# Fitting a nanobody to a helical face of an InsH transposase domain

This site posed a mixed chemical problem: a binder had to cover leucine, isoleucine and phenylalanine side chains displayed on helices while accommodating the charged and polar groups among them. The target was a transposase InsH N-terminal domain-containing protein from a SAR324 cluster bacterium, and the binder was a nanobody.

Target sequence: MKGKSPDSSQTSFLLMNGLCEQLNPRHSIYQLSKIIDWESLENDFTRLYSRRGRPAKPVRLMISLLLLKQLHDLSDDQVVEGWIENPYWQLLSGEHELQWSAPVASSDLTHFRKSVLVKRVPRVS

Starting nanobody: EVQLVESGGGLVQPGGSLRLSCAASGGTYSTYAEGWFRQAPGKEREFVAAINESRGRTAYADSVKGRFTISADNSKNTAYLQMNSLKPEDTAVYYCAKVTTLSLLDWGQGTLVTVSS

Predicted starting complex, target first:
Amino acid sequence: MKGKSPDSSQTSFLLMNGLCEQLNPRHSIYQLSKIIDWESLENDFTRLYSRRGRPAKPVRLMISLLLLKQLHDLSDDQVVEGWIENPYWQLLSGEHELQWSAPVASSDLTHFRKSVLVKRVPRVS
Amino acid sequence: EVQLVESGGGLVQPGGSLRLSCAASGGTYSTYAEGWFRQAPGKEREFVAAINESRGRTAYADSVKGRFTISADNSKNTAYLQMNSLKPEDTAVYYCAKVTTLSLLDWGQGTLVTVSS
Repeated sequence: MKGKSPDSSQTSFLLMNGLCEQLNPRHSIYQLSKIIDWESLENDFTRLYSRRGRPAKPVRLMISLLLLKQLHDLSDDQVVEGWIENPYWQLLSGEHELQWSAPVASSDLTHFRKSVLVKRVPRVS
Repeated sequence: EVQLVESGGGLVQPGGSLRLSCAASGGTYSTYAEGWFRQAPGKEREFVAAINESRGRTAYADSVKGRFTISADNSKNTAYLQMNSLKPEDTAVYYCAKVTTLSLLDWGQGTLVTVSS
């Protein structure tokens, strides 16, 4: 894969020799990390946020936490704590190396979720 | 808002087949991924299959590889899960999900698949 391929995040992991090389590629969360079009999603959301200021946290991280929250039926607090404990969740969210601390406060996730709902609902149109 | 409606579930004997459909409605949107998850009673929701049609990529849980096939028809806003060689372990409520620009992450109501003799 060369150029602006869908594997740009995979290329980054290979260069860092990190989580993607150490984790099992047959794991379902690993596979989900490869299926979602993170590049297009991040580009689209970055355009939305740039009109309201720069995002405080990476969009991929926040979307990944929301997905994991729904998959495991967790609260915002529970998904943030679980992320610290699960290297597959860290891989999904775009981390290249294992992280030892929470990636955001749970209140940041709550705030992001409310912001996304406002942007995706075209009530004024 | 995106609305997802699953259909095609039912009772089937081991070794049988079913085809699930997930029809999406609710406006114009870009899709970044779509997939199927399932939840058996007393168990956590688990990944079954996902597709990114525009990039030609699919993924399957190990437990269903070779038996299930995911596909999508974006002209009809519909995703499909062809389930062959069904086993009692496949008994679950099957949910479709989409990642889109309109609603970000949506789930259907679920459709029950029971594999039993």

All structures and changes in binding were computed, and none was measured. Numbering runs sequentially along each chain, without an antibody scheme. Every swap was made in the nanobody, on the best version so far, called the working design.

## CDR2 and CDR3 against the hydrophobic helices

The first design carried A50W in CDR2, where alanine had rested against target I35. The swap was predicted to benefit binding, and this became the working design. Tryptophan reached target L32 as well as I35, probably burying more hydrophobic surface. Binder R57 also gained hydrogen bonds to the target backbone at I35 and I36, although CDR1 gave up some contacts.

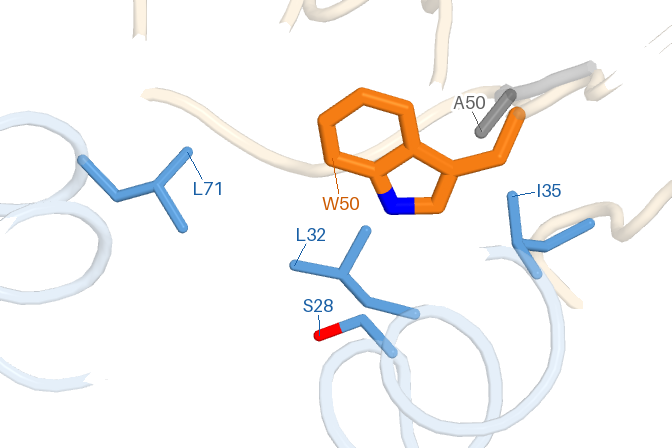
A50W, with the old side chain gray, the new one orange, and target S28, L32, I35 and L71 blue. Here and below, any dashes link polar atoms that lie close in one sampled model; the text follows the consensus of the predictions, so the two can differ.

L105Q replaced a CDR3 leucine that lay against target Q70 and L71 and hydrogen-bonded to Q70 through its backbone. Incorporating it reduced predicted affinity. Glutamine only grazed Q70, and binder T101 and L104 lost contacts too, suggesting that the leucine helped seat the loop.

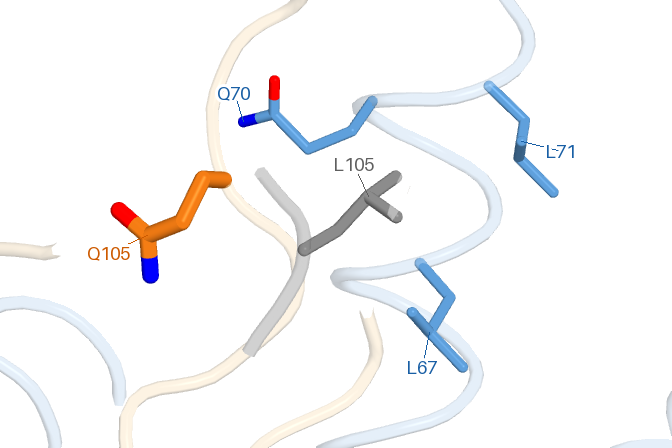
L105Q beside target L67, Q70 and L71.

I51W+L104Y changed a CDR2 residue that brushed target I35 and a CDR3 leucine nestled among target I63, L66, L67 and L117. The modelled binder gripped less firmly than the working design. W51 found no lasting contact, and Y104 kept only L66. Tyrosine may have been too bulky there, but neither swap was tested alone.

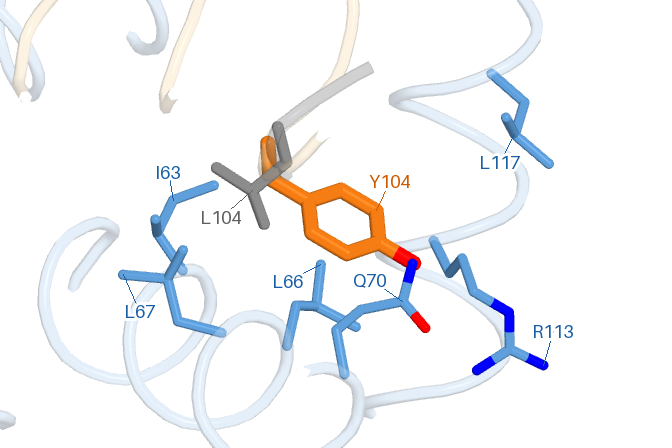
L104Y among target I63, L66, L67 and L117.

W50A+T58I removed the tryptophan from target L32 and I35 and replaced a CDR2 threonine that scarcely reached I35. In silico, the pair lowered affinity. I58 stayed peripheral, while A50 lost L32. Given the first design, the missing ring was the likelier cause.

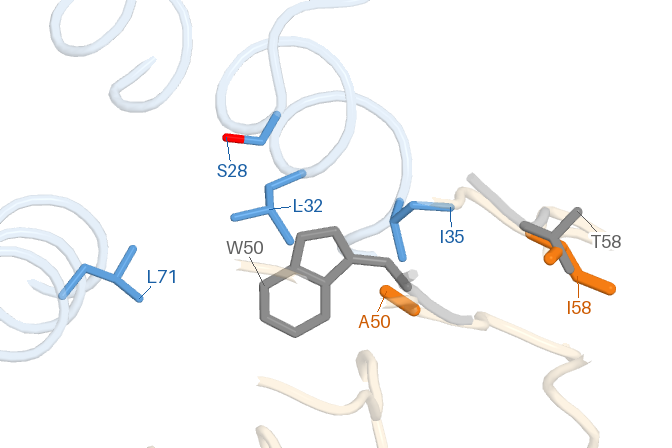
W50A+T58I near target S28, L32, I35 and L71.

## The acidic patch and neighbouring helix end

A33R altered a CDR1 alanine in light contact with target L32, I35 and I36. For predicted binding, it was very harmful. Arginine formed a salt bridge with target D44 and a hydrogen bond to S40, but the nanobody shifted, and its Y32 lost contacts with S40 and L41 and its bond to D44. The new interactions apparently displaced a better arrangement.

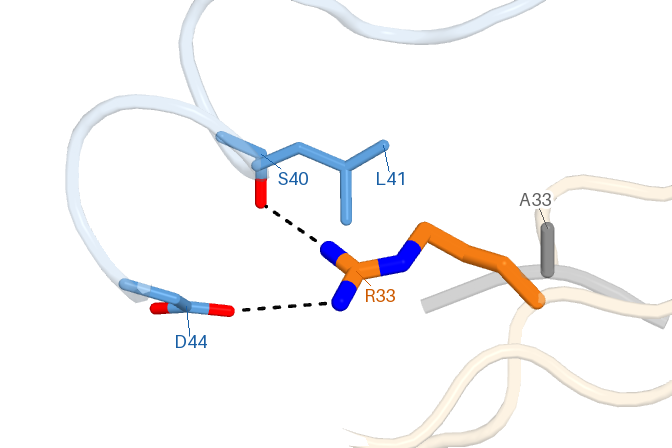
A33R near target S40, L41 and D44, with the old binder laid onto the new pose.

N52F replaced a CDR2 asparagine that touched target I35 and hydrogen-bonded to its backbone. Introducing it reduced computed affinity. The ring lay against target I35 and D37 but could not supply that bond, and binder R55 lost its packing against D37. A small polar side chain probably suited this helix end better.

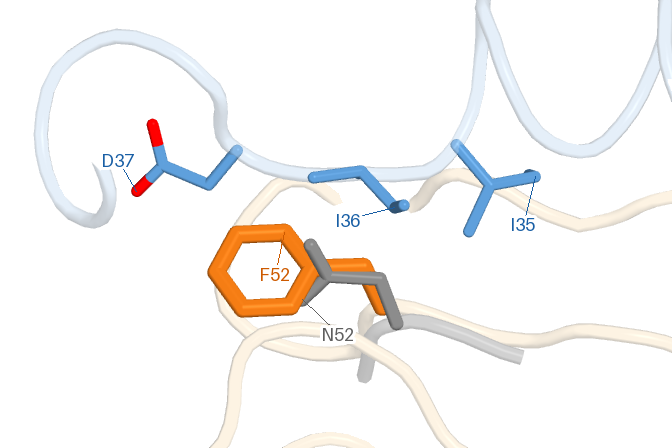
N52F beside target I35, I36 and D37.

## Aromatic contacts and the CDR3 leucines

W50F put a smaller ring where tryptophan covered target L32 and I35. The resulting binder was predicted to hold less firmly. Phenylalanine still touched both, but binder R57 lost its bond to the I35 backbone and binder A59 lost contact with I35. Aromatic character alone seemed insufficient to support the surrounding loop.

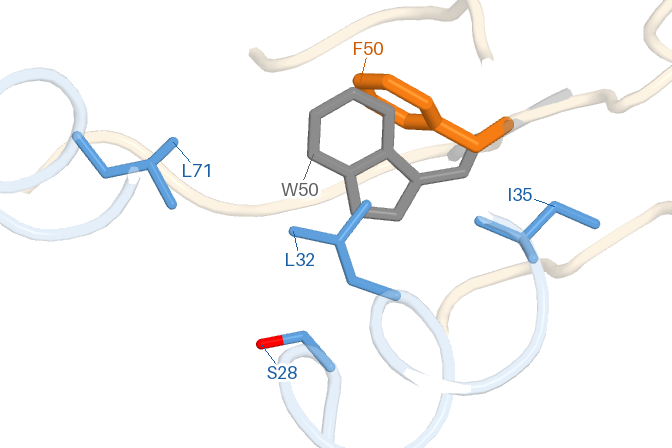
W50F beside target S28, L32, I35 and L71.

L105S shortened the CDR3 leucine resting on target Q70 and L71. In the calculations, affinity fell. Like glutamine, serine barely reached Q70 and lost the backbone hydrogen bond, which suggested that a hydrophobic side chain held this stretch of main chain in place.

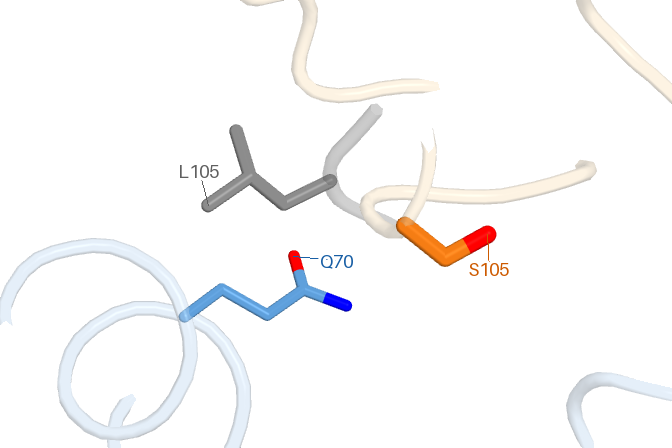
L105S near target Q70, with the old binder laid onto the new pose.

Y32K replaced the CDR1 tyrosine that lay across target S40, L41 and D44 and hydrogen-bonded to D44. It was severely detrimental to modelled binding. Lysine touched only D44, without a salt bridge, and binder N52 and R57 lost contacts with target I35. A complementary charge was apparently no substitute for the ring and its hydroxyl.

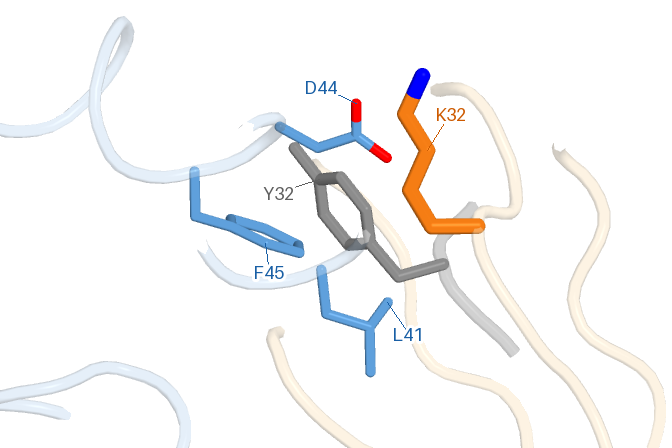
Y32K near target L41, D44 and F45, with the old binder laid onto the new pose.

L104A trimmed the CDR3 leucine sitting among target I63, L66, L67 and L117. Incorporating it left predicted affinity about the same, and the working design kept leucine. Alanine retained L66 and L67, while binder L105 picked up L67, perhaps compensating. The leucine's many contacts seemed to overstate its importance.

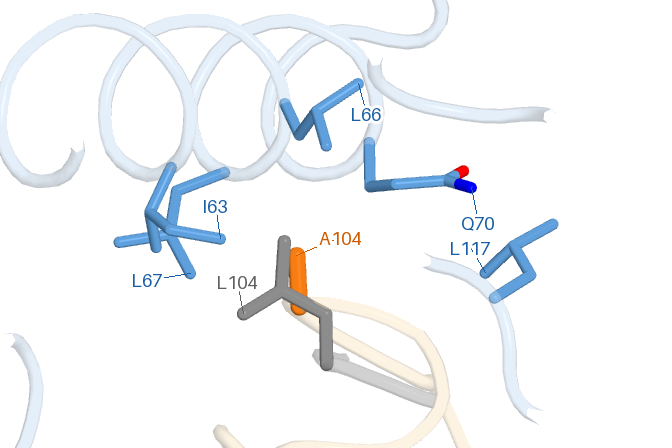
L104A among target I63, L66, L67 and L117.

Y32W enlarged the CDR1 ring lying over target S40, L41 and D44. This yielded a weaker predicted grip than the working design had. Tryptophan still hydrogen-bonded to D44 and traded S40 for target F45, but binder T101 lost F45 and binder L104 lost target L67. The larger ring may have crowded CDR3.

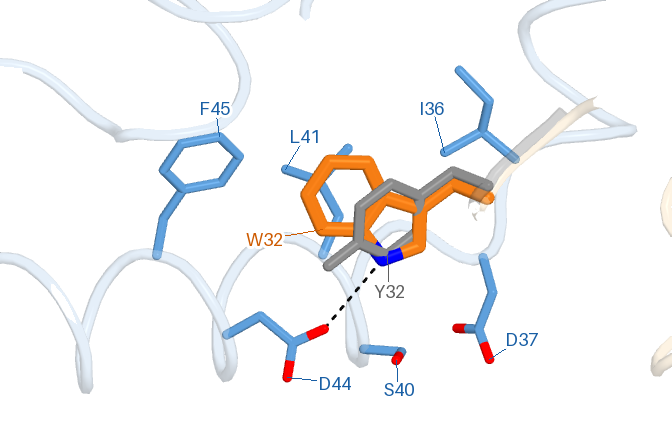
Y32W beside target S40, L41, D44 and F45.

A59Y added a ring in CDR2, where alanine touched target Q31 and I35. In silico, it lowered affinity. Tyrosine additionally reached target K34, but binder R57 lost its hydrogen bonds to the target backbone at I35 and I36, probably a poor exchange.

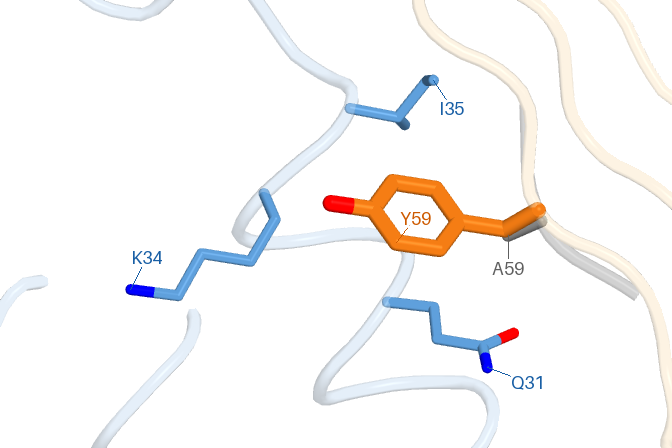
A59Y beside target Q31, K34 and I35.

## Across the three binding loops

Y32A+L105I removed the CDR1 ring from target S40, L41 and D44 and reshaped the CDR3 side chain on target Q70 and L71. For predicted binding, the pair was harmful. A32 kept only L41, whereas I105 preserved leucine's contacts and added target L67. That pointed toward the lost tyrosine, although isoleucine was never tested alone.

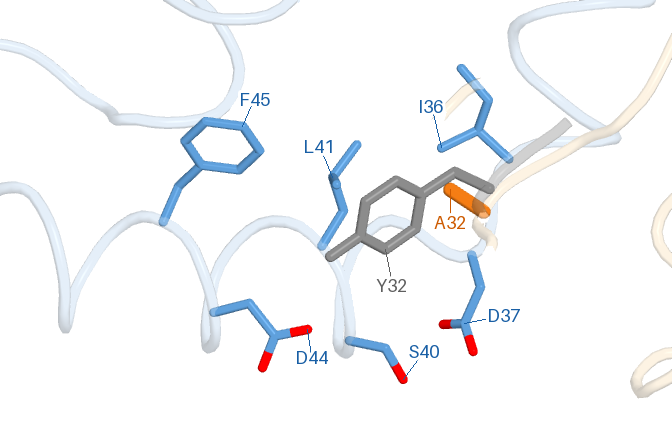
Y32A near target S40, L41, D44 and F45.

W50Y+T101M changed the ring on target L32 and I35 and a CDR3 threonine against target D44 and F45. Incorporating both left computed affinity essentially unaltered, and neither was carried forward. Y50 kept tryptophan's partners, added target Q31 and hydrogen-bonded to the backbone of target S28, while M101 extended to target L48. The hydroxyl might explain why tyrosine fared better than phenylalanine, but methionine could also have offset a loss.

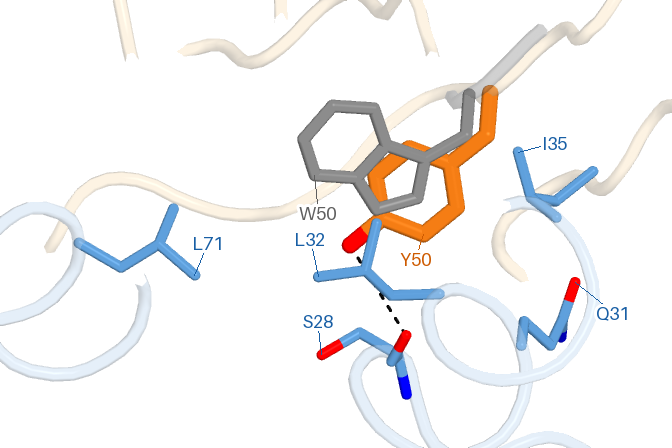
W50Y beside target S28, Q31, L32 and I35.

W50A+R57I took the ring off target L32 and I35 and replaced the CDR2 arginine bonded to the target backbone at K34, I35 and I36. The modelled binder held less firmly. Both new residues touched only I35, and the arginine's bonds vanished. Alanine at position 50 had already fared worse, so the arginine's own contribution remained uncertain.

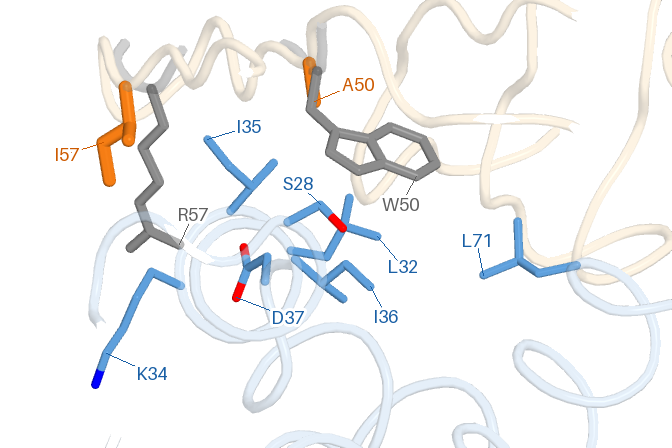
W50A+R57I near target L32, K34, I35 and I36.

V99I+T101D changed two CDR3 residues, a valine against target L67 and the threonine against target D44 and F45. In silico, the pair raised affinity, and it entered the working design. I99 still touched L67, D101 touched F45, and binder Y32 traded target S40 for F45. Isoleucine may have filled space better, but D101 sat near the like charge of D44. The contacts did not explain the gain, and neither swap could be credited alone.

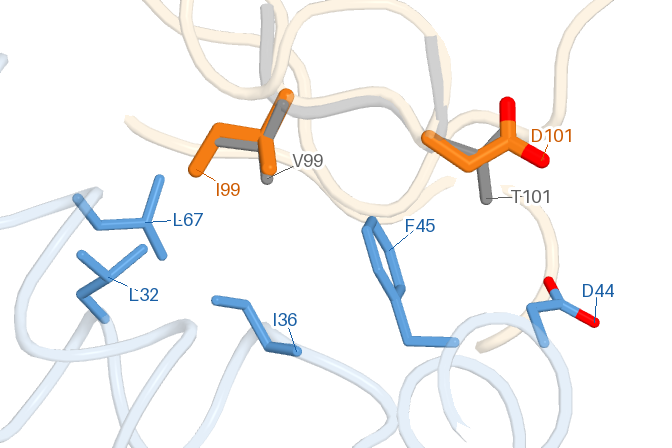
V99I+T101D near target D44, F45 and L67.

## The assembled interface

The best design overall was A50W+V99I+T101D. It was predicted to bind far better than the starting nanobody, and its interface was modelled with confidence.

Final nanobody: EVQLVESGGGLVQPGGSLRLSCAASGGTYSTYAEGWFRQAPGKEREFVAWINESRGRTAYADSVKGRFTISADNSKNTAYLQMNSLKPEDTAVYYCAKITDLSLLDWGQGTLVTVSS

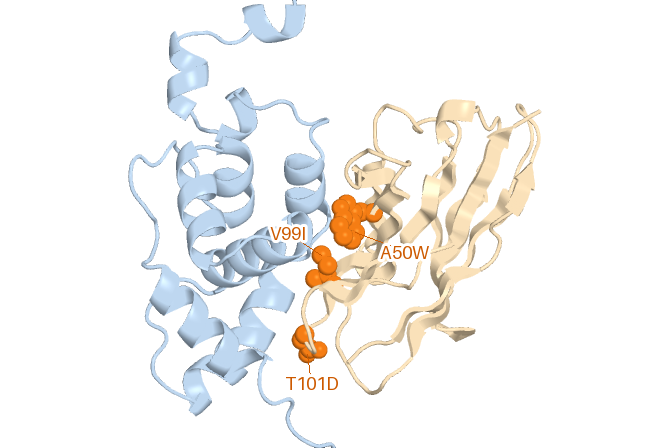
The final complex, with the target pale blue, the binder pale orange and the side chains changed from the start as orange spheres.

The predictions favored a large aromatic at binder position 50 over target L32 and I35, with tryptophan best supported and tyrosine a possible alternative. They preferred tyrosine at binder position 32, against target L41 and D44, and a leucine-like side chain at 105, against target Q70 and L71. Hydrogen bonds to the target backbone around I35 appeared worth preserving, through binder N52 and probably R57. In CDR3, I99 and D101 were favored as a pair, while position 104 accepted leucine or alanine.

The predictions argued against arginine at binder position 33, lysine or tryptophan at 32, alanine or phenylalanine at 50, added rings at 52 or 59, and polar side chains at 105. New contacts, even a salt bridge, often failed to improve predicted binding when neighbouring residues lost theirs.